The target is DR_0079, a bacterial Nudix hydrolase, and the binder is a helical miniprotein of 71 residues.

Target sequence: MELFDLYDDERNFTGETIERGKPLPENRYHLVIHICIFGSDGKMLIQQRQPFKKGFPDKWDISVGGSAVAGENSRQAASRELYEELGISHDFSHDRPMLTVHFERGFDDVYVIHKDIPISELKLQPEEVQAAKWADRDEIYSLIDSGAFIPYYKSFIDMLFNYRIKRGNFSKE

Starting binder sequence: SPLGDSPRAREYAAELLAMDPDDNYKAYKLIKKMSSDDLRSTIATLADDDGDHAQNLKQTMSIVLAKRAAQ

Predicted structure:
Amino acid sequence: MELFDLYDDERNFTGETIERGKPLPENRYHLVIHICIFGSDGKMLIQQRQPFKKGFPDKWDISVGGSAVAGENSRQAASRELYEELGISHDFSHDRPMLTVHFERGFDDVYVIHKDIPISELKLQPEEVQAAKWADRDEIYSLIDSGAFIPYYKSFIDMLFNYRIKRGNFSKE
Amino acid sequence: SPLGDSPRAREYAAELLAMDPDDNYKAYKLIKKMSSDDLRSTIATLADDDGDHAQNLKQTMSIVLAKRAAQ
């Protein structure tokens, strides 16, 4: 049974926890992380969720995603999820999220990292991930159009690919 | 078709429903071994069970059938 820390709307710890799958109390939020892994060829590592996952079963998703468990900060959750789901080690101690999405149930810290790793060297977590591959922007758009990818806004996918180059909102310096 | 009235389908439904509803991977390992006819019959047997556990099992079985049909 996993416990999540609860935050208020200013992202302060409340000292309360909740079990995974329980409805959040009013004005209480949890922390989610995502990681986008880009290779030197500019492709994103994408994962296919297991067909038995309750949320978005069998769909393709960005590289890594998961909830922070109680006692973890954002970076600790990112490191743990990356290792658990794909078998990749990365030291996030000096990373900052590229963006944070404030969604209805919480805060989603999105990290961007760069690694070249062959698919054959990944250690996919069988409870979470059935497959992984490197995909460019157009392939992800096609997967979204066919319903095979989690239905992110294409503009969000586009923004993630722009962040592989530099931080911030400007296409030029 | 009497797919939902098979003794074998009732046995699979009972076995799957008896598993821990949070251990979806264990249920999946059984589902993967079932024939496509048994999957269809078991989905039919569970058709009127709207509980979260049964719904997740039917969803998983339906996905396995769809993936087999695409091969």

The site lies mostly in loops of the target, which supply Pro51, Phe52, Lys53, Lys54, Pro57, Pro126 and Glu127, while strands add Gln48, Asp58 and Gln130. The binder meets it mainly with helices 2 and 4. Every structure and binding effect here comes from computation, and none is measured. Each design is made from and compared with the parent, the best design so far, which at first is the starting binder.

## Design 1: position 63

The binder's Ile63, in helix 4, rests against the target's Pro51, Pro57 and Asp58. Does mutating isoleucine 63 to valine improve recognition of the target?

No; predicted recognition is about the same, and the parent stays. Valine reaches the same target residues. The binder's Lys67 gains a contact with the target's Pro51, while its Asp22 loses a salt bridge to the target's Lys54. Valine keeps isoleucine's branched, nonpolar shape, so the extra carbon seems dispensable.

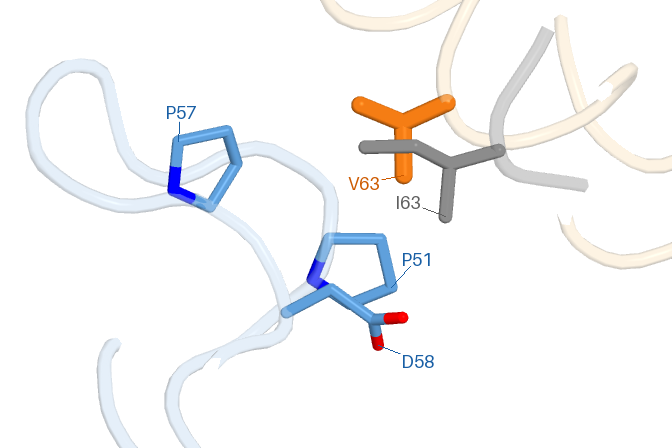
Isoleucine 63 to valine beside the target's Pro51, Pro57 and Asp58, with the old side chain in gray, the new one in orange and target residues in blue. Only one of the repeated predictions is pictured each time, with dashes for its possible hydrogen bonds; the description keeps to bonds found in a majority of the models.

## Design 2: position 60

Thr60, also in the binder's helix 4, lies against the target's Phe52. What does threonine 60 to glycine do to complex formation?

Complex formation is predicted to be strongly disfavoured, and no reliable bound arrangement emerges. Glycine leaves no side chain to meet the aromatic ring and tends to destabilize helices. Either effect could be responsible.

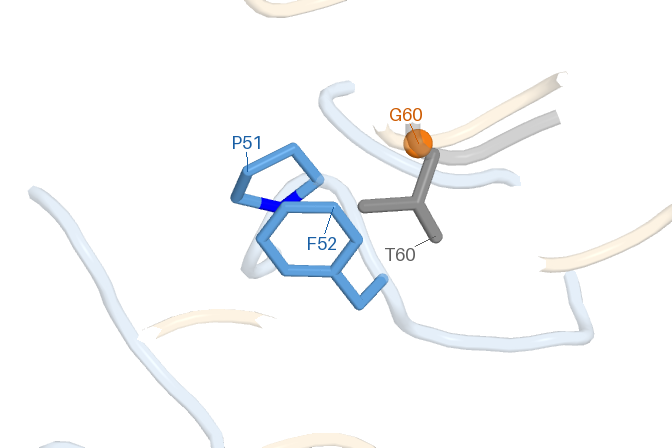
Threonine 60 to glycine, with the target's Pro51 and Phe52.

## Design 3: positions 56 and 59

Along the binder's helix 4, Asn56 touches the target's Lys54, and Gln59 touches the target's Pro57. How would you describe the impact on binding of asparagine 56 to lysine together with glutamine 59 to aspartate?

Negative, by the prediction. The new Lys56 contacts the target's Phe52 and Lys54 and hydrogen-bonds to the backbone of Lys53, but Asp59 holds no lasting contact. Aspartate may be too short to reach, or the new lysine may be uncomfortable beside the target's positive charges. The pair cannot separate these possibilities.

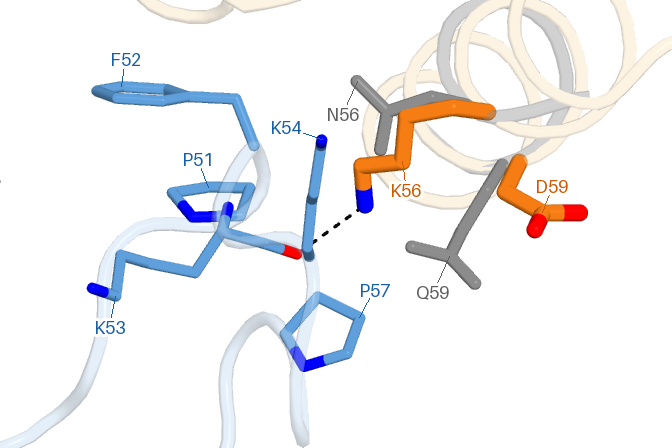
Asparagine 56 to lysine and glutamine 59 to aspartate, with the target's Pro51, Phe52, Lys53, Lys54 and Pro57.

## Design 4: positions 24 and 67

The binder's Asn24, in helix 2, touches the target's Phe52. Its Lys67, in helix 4, lies against the target's Asp58 and forms a salt bridge with it. Is asparagine 24 to aspartate, combined with lysine 67 to arginine, harmful or helpful?

Very harmful, according to the prediction. Asp24 keeps the Phe52 contact and adds a salt bridge to the target's Lys54, whose hydrogen bond with the backbone of the binder's Pro21 is also new. Arg67 keeps the salt bridge to Asp58, though not the close packing, and hydrogen-bonds to the target's Gln130. These contacts do little to explain the decline, a reminder that added polar bonds need not strengthen an interface.

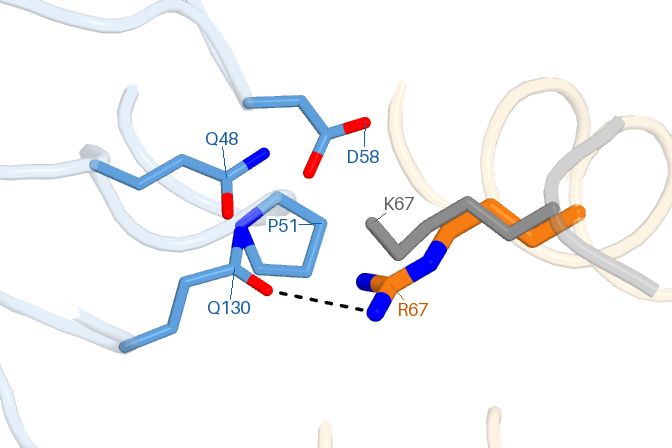
Lysine 67 to arginine, with the target's Gln48, Pro51, Asp58 and Gln130.

## Design 5: positions 24 and 25

The binder's Asn24 touches the target's Phe52, and its helix 2 neighbour Tyr25 spans the target's Phe52, Pro126 and Glu127. Does asparagine 24 to glycine with tyrosine 25 to methionine represent an improvement in binding?

Yes, a predicted improvement, and this design becomes the parent. Gly24 only grazes Phe52, while Met25 retains all of tyrosine's partners. Flexible methionine may settle better between the target's loops, or removing a polar amide beside the phenyl ring may help. Neither mutation can claim the gain alone.

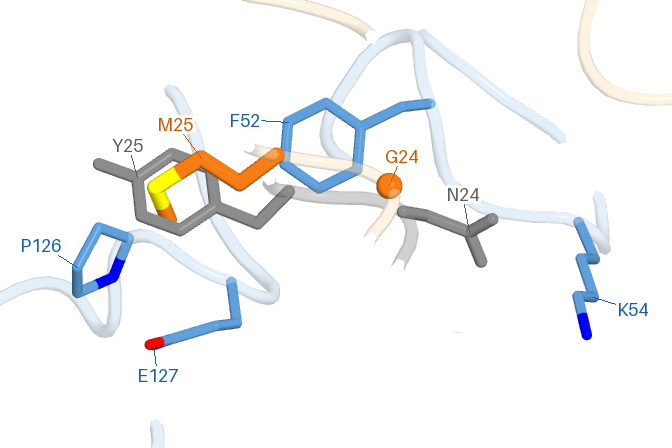
Tyrosine 25 to methionine and asparagine 24 to glycine, with the target's Phe52, Lys54, Pro126 and Glu127.

## Design 6: position 67

In the new parent, Lys67 still lies against the target's Asp58 and pairs with its charge. Is lysine 67 to tyrosine a good idea or a bad idea for binding?

A bad idea: predicted binding drops sharply, and the binder cannot be placed with confidence. Tyrosine cannot form the salt bridge, and its rigid ring may fit poorly. Charge may not be the whole story, since the arginine design kept it and also fared badly, albeit with a second mutation.

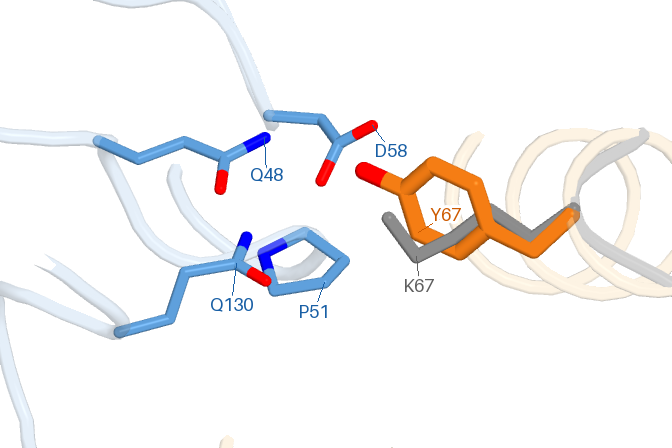
Lysine 67 to tyrosine, laid onto the parent's pose, with the target's Gln48, Pro51, Asp58 and Gln130.

## Design 7: positions 22 and 67

The binder's Asp22, in a loop, forms a salt bridge with the target's Lys54, as its Lys67 does with the target's Asp58. Does aspartate 22 to threonine with lysine 67 to aspartate improve recognition?

No, predicted recognition is far worse, with no dependable model of the complex. Both charge pairs are removed, and Asp67 would face another negative charge. Position 67 is the likelier culprit, because design 1 lost the Asp22 salt bridge without evident cost.

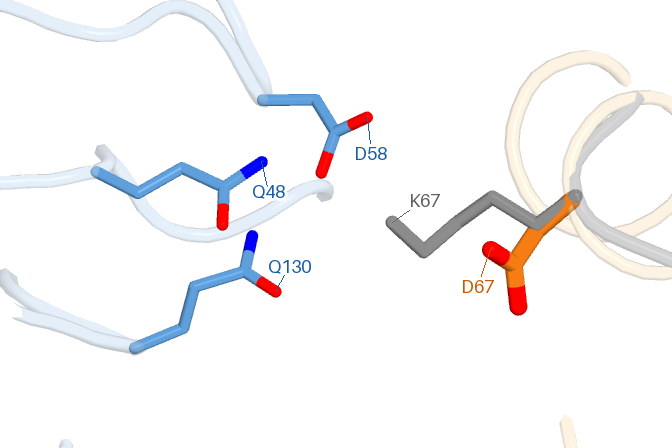
Lysine 67 to aspartate, laid onto the parent's pose, with the target's Gln48, Asp58 and Gln130.

## Design 8: position 25

The binder's Met25 stretches across the target's Phe52, Pro126 and Glu127. How does methionine 25 to alanine affect complex formation?

Complex formation is predicted to be disfavoured. Alanine still touches Phe52 but falls short of Pro126 and Glu127, and the binder's Lys67 loses its packing against the target's Asp58. Position 25 seems to need enough length to bridge both loops.

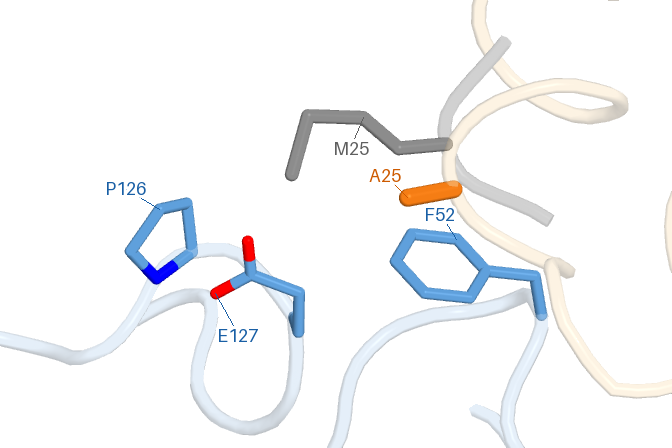
Methionine 25 to alanine, with the target's Phe52, Pro126 and Glu127.

## Design 9: position 56

In the current parent, Asn56 only brushes the target's Lys54. What is the impact of asparagine 56 to histidine on binding?

Positive, the prediction says, and this design becomes the parent. His56 lies against Lys54 and hydrogen-bonds to the backbone of the target's Phe52. Its ring probably helps by offering both a flat surface and a hydrogen-bonding nitrogen, while staying mostly uncharged near the target's lysines.

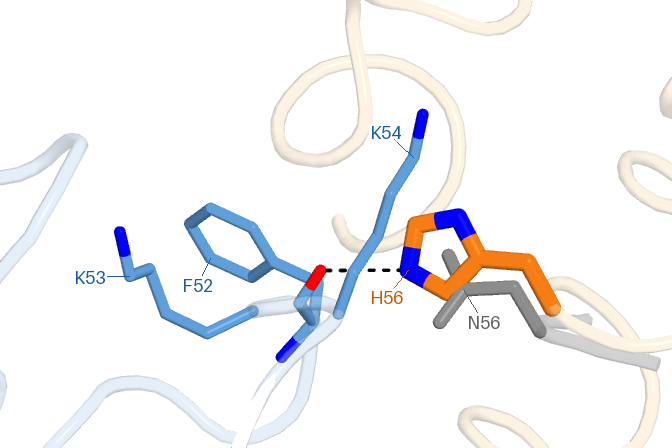
Asparagine 56 to histidine, with the target's Phe52, Lys53 and Lys54.

## Design 10: positions 24 and 63

The binder's Gly24 makes scant contact with the target's Phe52, while its Ile63 sits against the target's Pro51, Pro57 and Asp58. Is glycine 24 to proline with isoleucine 63 to valine harmful or helpful?

Helpful, as modelled, and both mutations pass into the next parent. Pro24 rests on Phe52, and Val63 keeps isoleucine's partners. The binder's Gln59 gains hydrogen bonds to the backbone of the target's Lys53 and Lys54, and its Lys67 now touches the target's Pro51.

Proline pairs well with aromatic rings and may stiffen this part of the binder. Valine alone was neutral in design 1, which points toward proline, but the parent has changed since then and the two may cooperate.

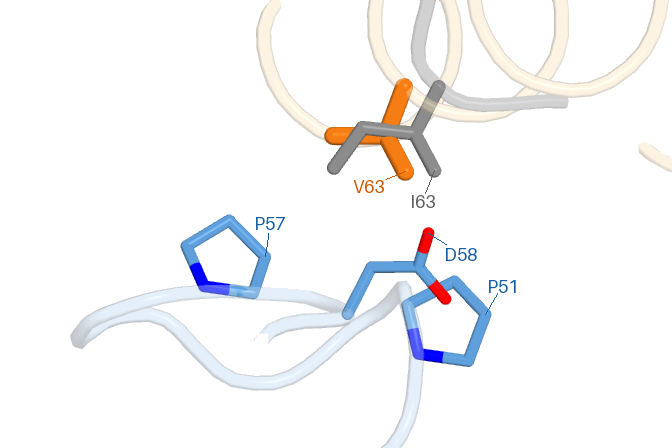
Isoleucine 63 to valine, with the target's Pro51, Pro57 and Asp58.

## Design 11: positions 25 and 28

In the binder's helix 2, Met25 contacts the target's Phe52, Pro126 and Glu127, and Tyr28 covers the target's Pro51 and Phe52. Does methionine 25 to arginine with tyrosine 28 to glutamate improve binding?

No, a large predicted regression, with no trustworthy placement of the binder. Arginine could in principle pair with Glu127, but both mutations put charges against a largely nonpolar patch. Burying them is probably costly, though their separate shares are unknown.

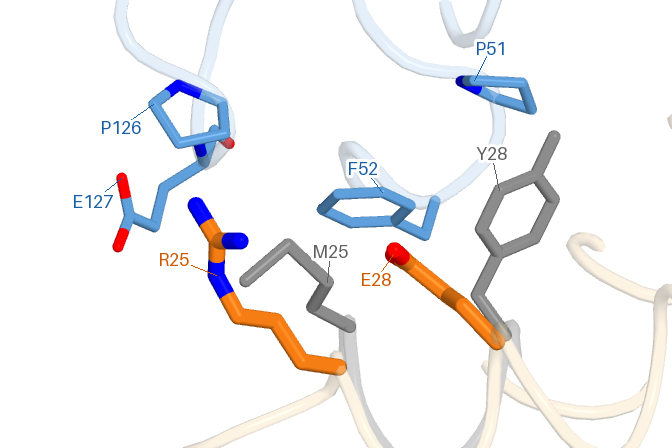
Methionine 25 to arginine and tyrosine 28 to glutamate, laid onto the parent's pose, with the target's Pro51, Phe52, Pro126 and Glu127.

## Design 12: positions 59 and 67

The binder's Gln59 touches the target's Pro57 and hydrogen-bonds to the backbone of Lys53 and Lys54. Its Lys67 touches the target's Pro51 and forms the salt bridge with Asp58. For binding, is glutamine 59 to aspartate with lysine 67 to tyrosine a good idea?

No; expected affinity falls steeply, and the bound arrangement becomes uncertain. Aspartate is shorter than glutamine and lacks its hydrogen-bond donor. Tyrosine alone was already very damaging in design 6, however, so this says little about position 59.

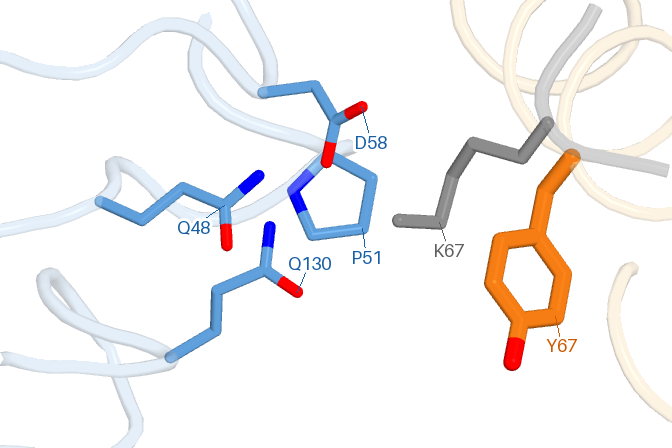
Lysine 67 to tyrosine, with the target's Gln48, Pro51, Asp58 and Gln130.

## Design 13: position 63

The binder's Val63 nestles against the target's Pro51, Pro57 and Asp58. Does valine 63 to methionine confer better recognition?

No, recognition is predicted to worsen greatly. Methionine touches the same residues, and the only contact lost is between the binder's Lys67 and the target's Pro51, which seems little for so large a drop. Since valine and isoleucine both serve here, the site may prefer a compact, branched shape to a long, flexible one.

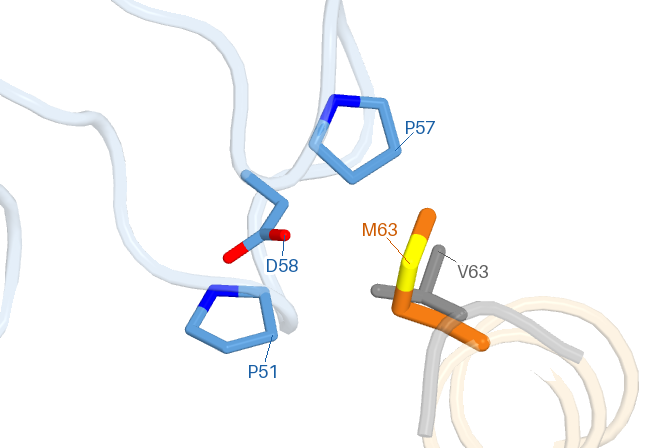
Valine 63 to methionine, with the target's Pro51, Pro57 and Asp58.

## Design 14: positions 25 and 63

The binder's Met25 meets the target's Phe52, Pro126 and Glu127, and its Val63 meets Pro51, Pro57 and Asp58. What happens to complex formation with methionine 25 to phenylalanine and valine 63 to asparagine?

It is predicted to be heavily disfavoured. Phe25 keeps methionine's partners, but Asn63 trades valine's packing for a hydrogen bond to the backbone of the target's Pro51. The binder's Gln59 loses its hold on the target's Lys53, Lys54 and Pro57, while its Lys67 gains a hydrogen bond to the target's Gln130. A polar residue at 63 plausibly unseats helix 4, although phenylalanine may contribute.

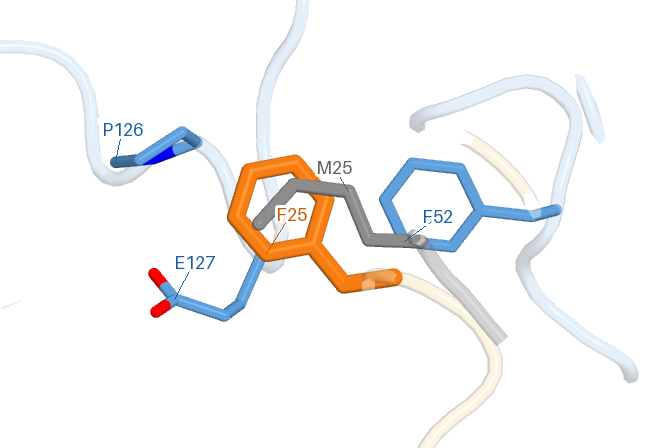
Methionine 25 to phenylalanine, with the target's Phe52, Pro126 and Glu127.

## Design 15: position 24

The binder's Pro24 leans on the target's Phe52. How would you describe the impact of proline 24 to leucine?

Negative for predicted binding. Leucine still touches Phe52, so the contacts alone give no explanation. Proline's compactness or rigidity may matter more here than extra hydrophobic bulk.

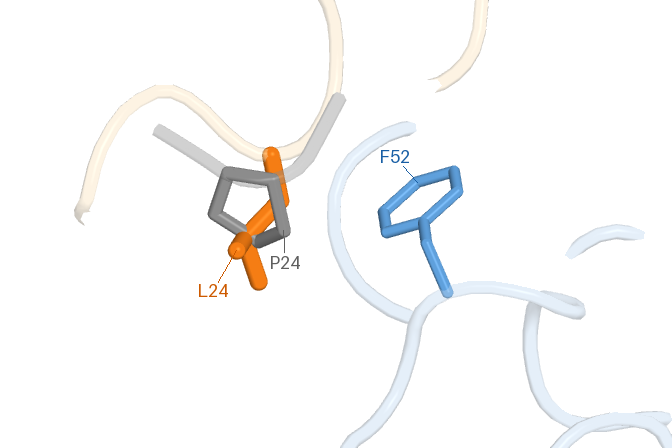
Proline 24 to leucine, with the target's Phe52.

## Design 16: position 28

The binder's Tyr28 lies over the target's Pro51 and Phe52. Is tyrosine 28 to leucine harmful or helpful?

Severely harmful in the prediction, which yields no convincing complex. Leucine is hydrophobic but lacks a broad, flat face, which is probably what suits the target's proline and phenylalanine rings.

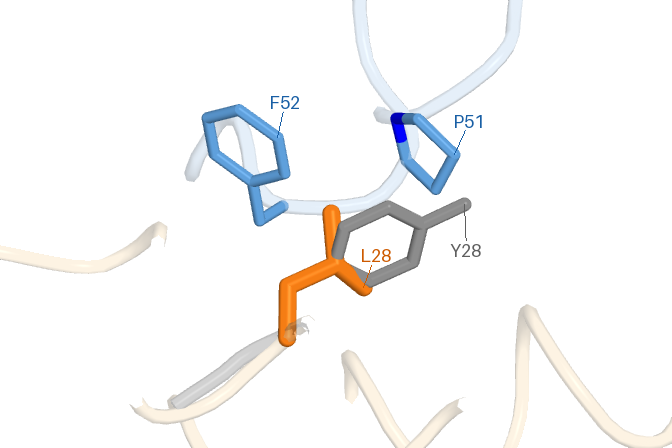
Tyrosine 28 to leucine, laid onto the parent's pose, with the target's Pro51 and Phe52.

## Design 17: position 28

The parent retains Tyr28 against the target's Pro51 and Phe52. Does tyrosine 28 to valine represent an improvement in binding?

No, a major predicted regression, and the binder's position is left unresolved. Valine covers less surface and is less comfortable in a helix. Taken with leucine, it suggests that nonpolar character alone is insufficient, though the roles of tyrosine's ring and hydroxyl are not separated.

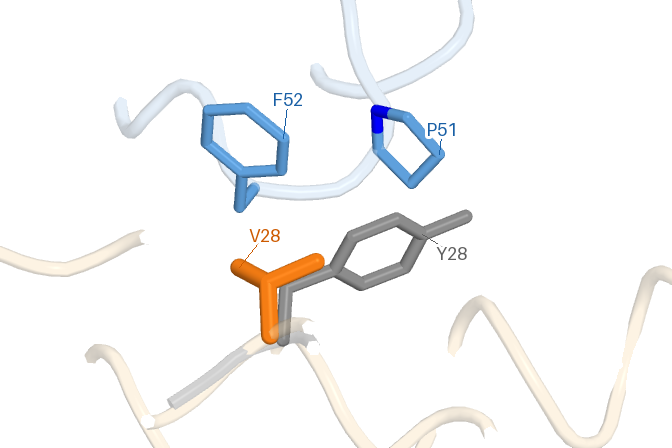
Tyrosine 28 to valine, laid onto the parent's pose, with the target's Pro51 and Phe52.

## What this target wants

The best binder is design 10, which differs from the start at Pro24, Met25, His56 and Val63. It is predicted to bind far better than the starting design, and its interface is modelled with confidence.

Final binder sequence: SPLGDSPRAREYAAELLAMDPDDPMKAYKLIKKMSSDDLRSTIATLADDDGDHAQHLKQTMSVVLAKRAAQ

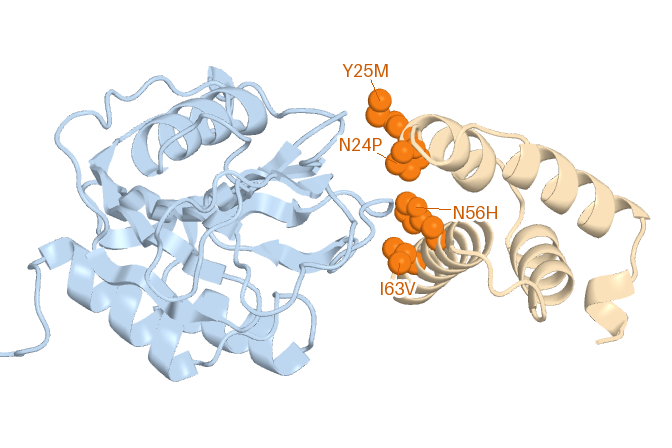
The whole final complex, with the target in pale blue, the binder in pale orange and the side chains that differ from the start as orange spheres.

The predictions favour a binder that surrounds the target's Pro51 and Phe52 with well-fitted, uncharged side chains. On helix 2, that means a compact proline at 24, a methionine at 25 long enough to reach the target's Pro126 and Glu127, and tyrosine at 28. On helix 4, it means threonine at 60 and a branched valine or isoleucine at 63.

Around this core, they favour histidine at 56 and glutamine at 59 for hydrogen bonds to the backbone of the target's Phe52 to Lys54 loop, and lysine at 67 to pair with the target's Asp58.

They argue against leucine at 24, alanine at 25, leucine or valine at 28, glycine at 60, methionine at 63 and tyrosine at 67. On the weaker evidence of paired mutations, they also discourage charges at 24, 25 and 28, aspartate at 59, asparagine at 63, and arginine or aspartate at 67.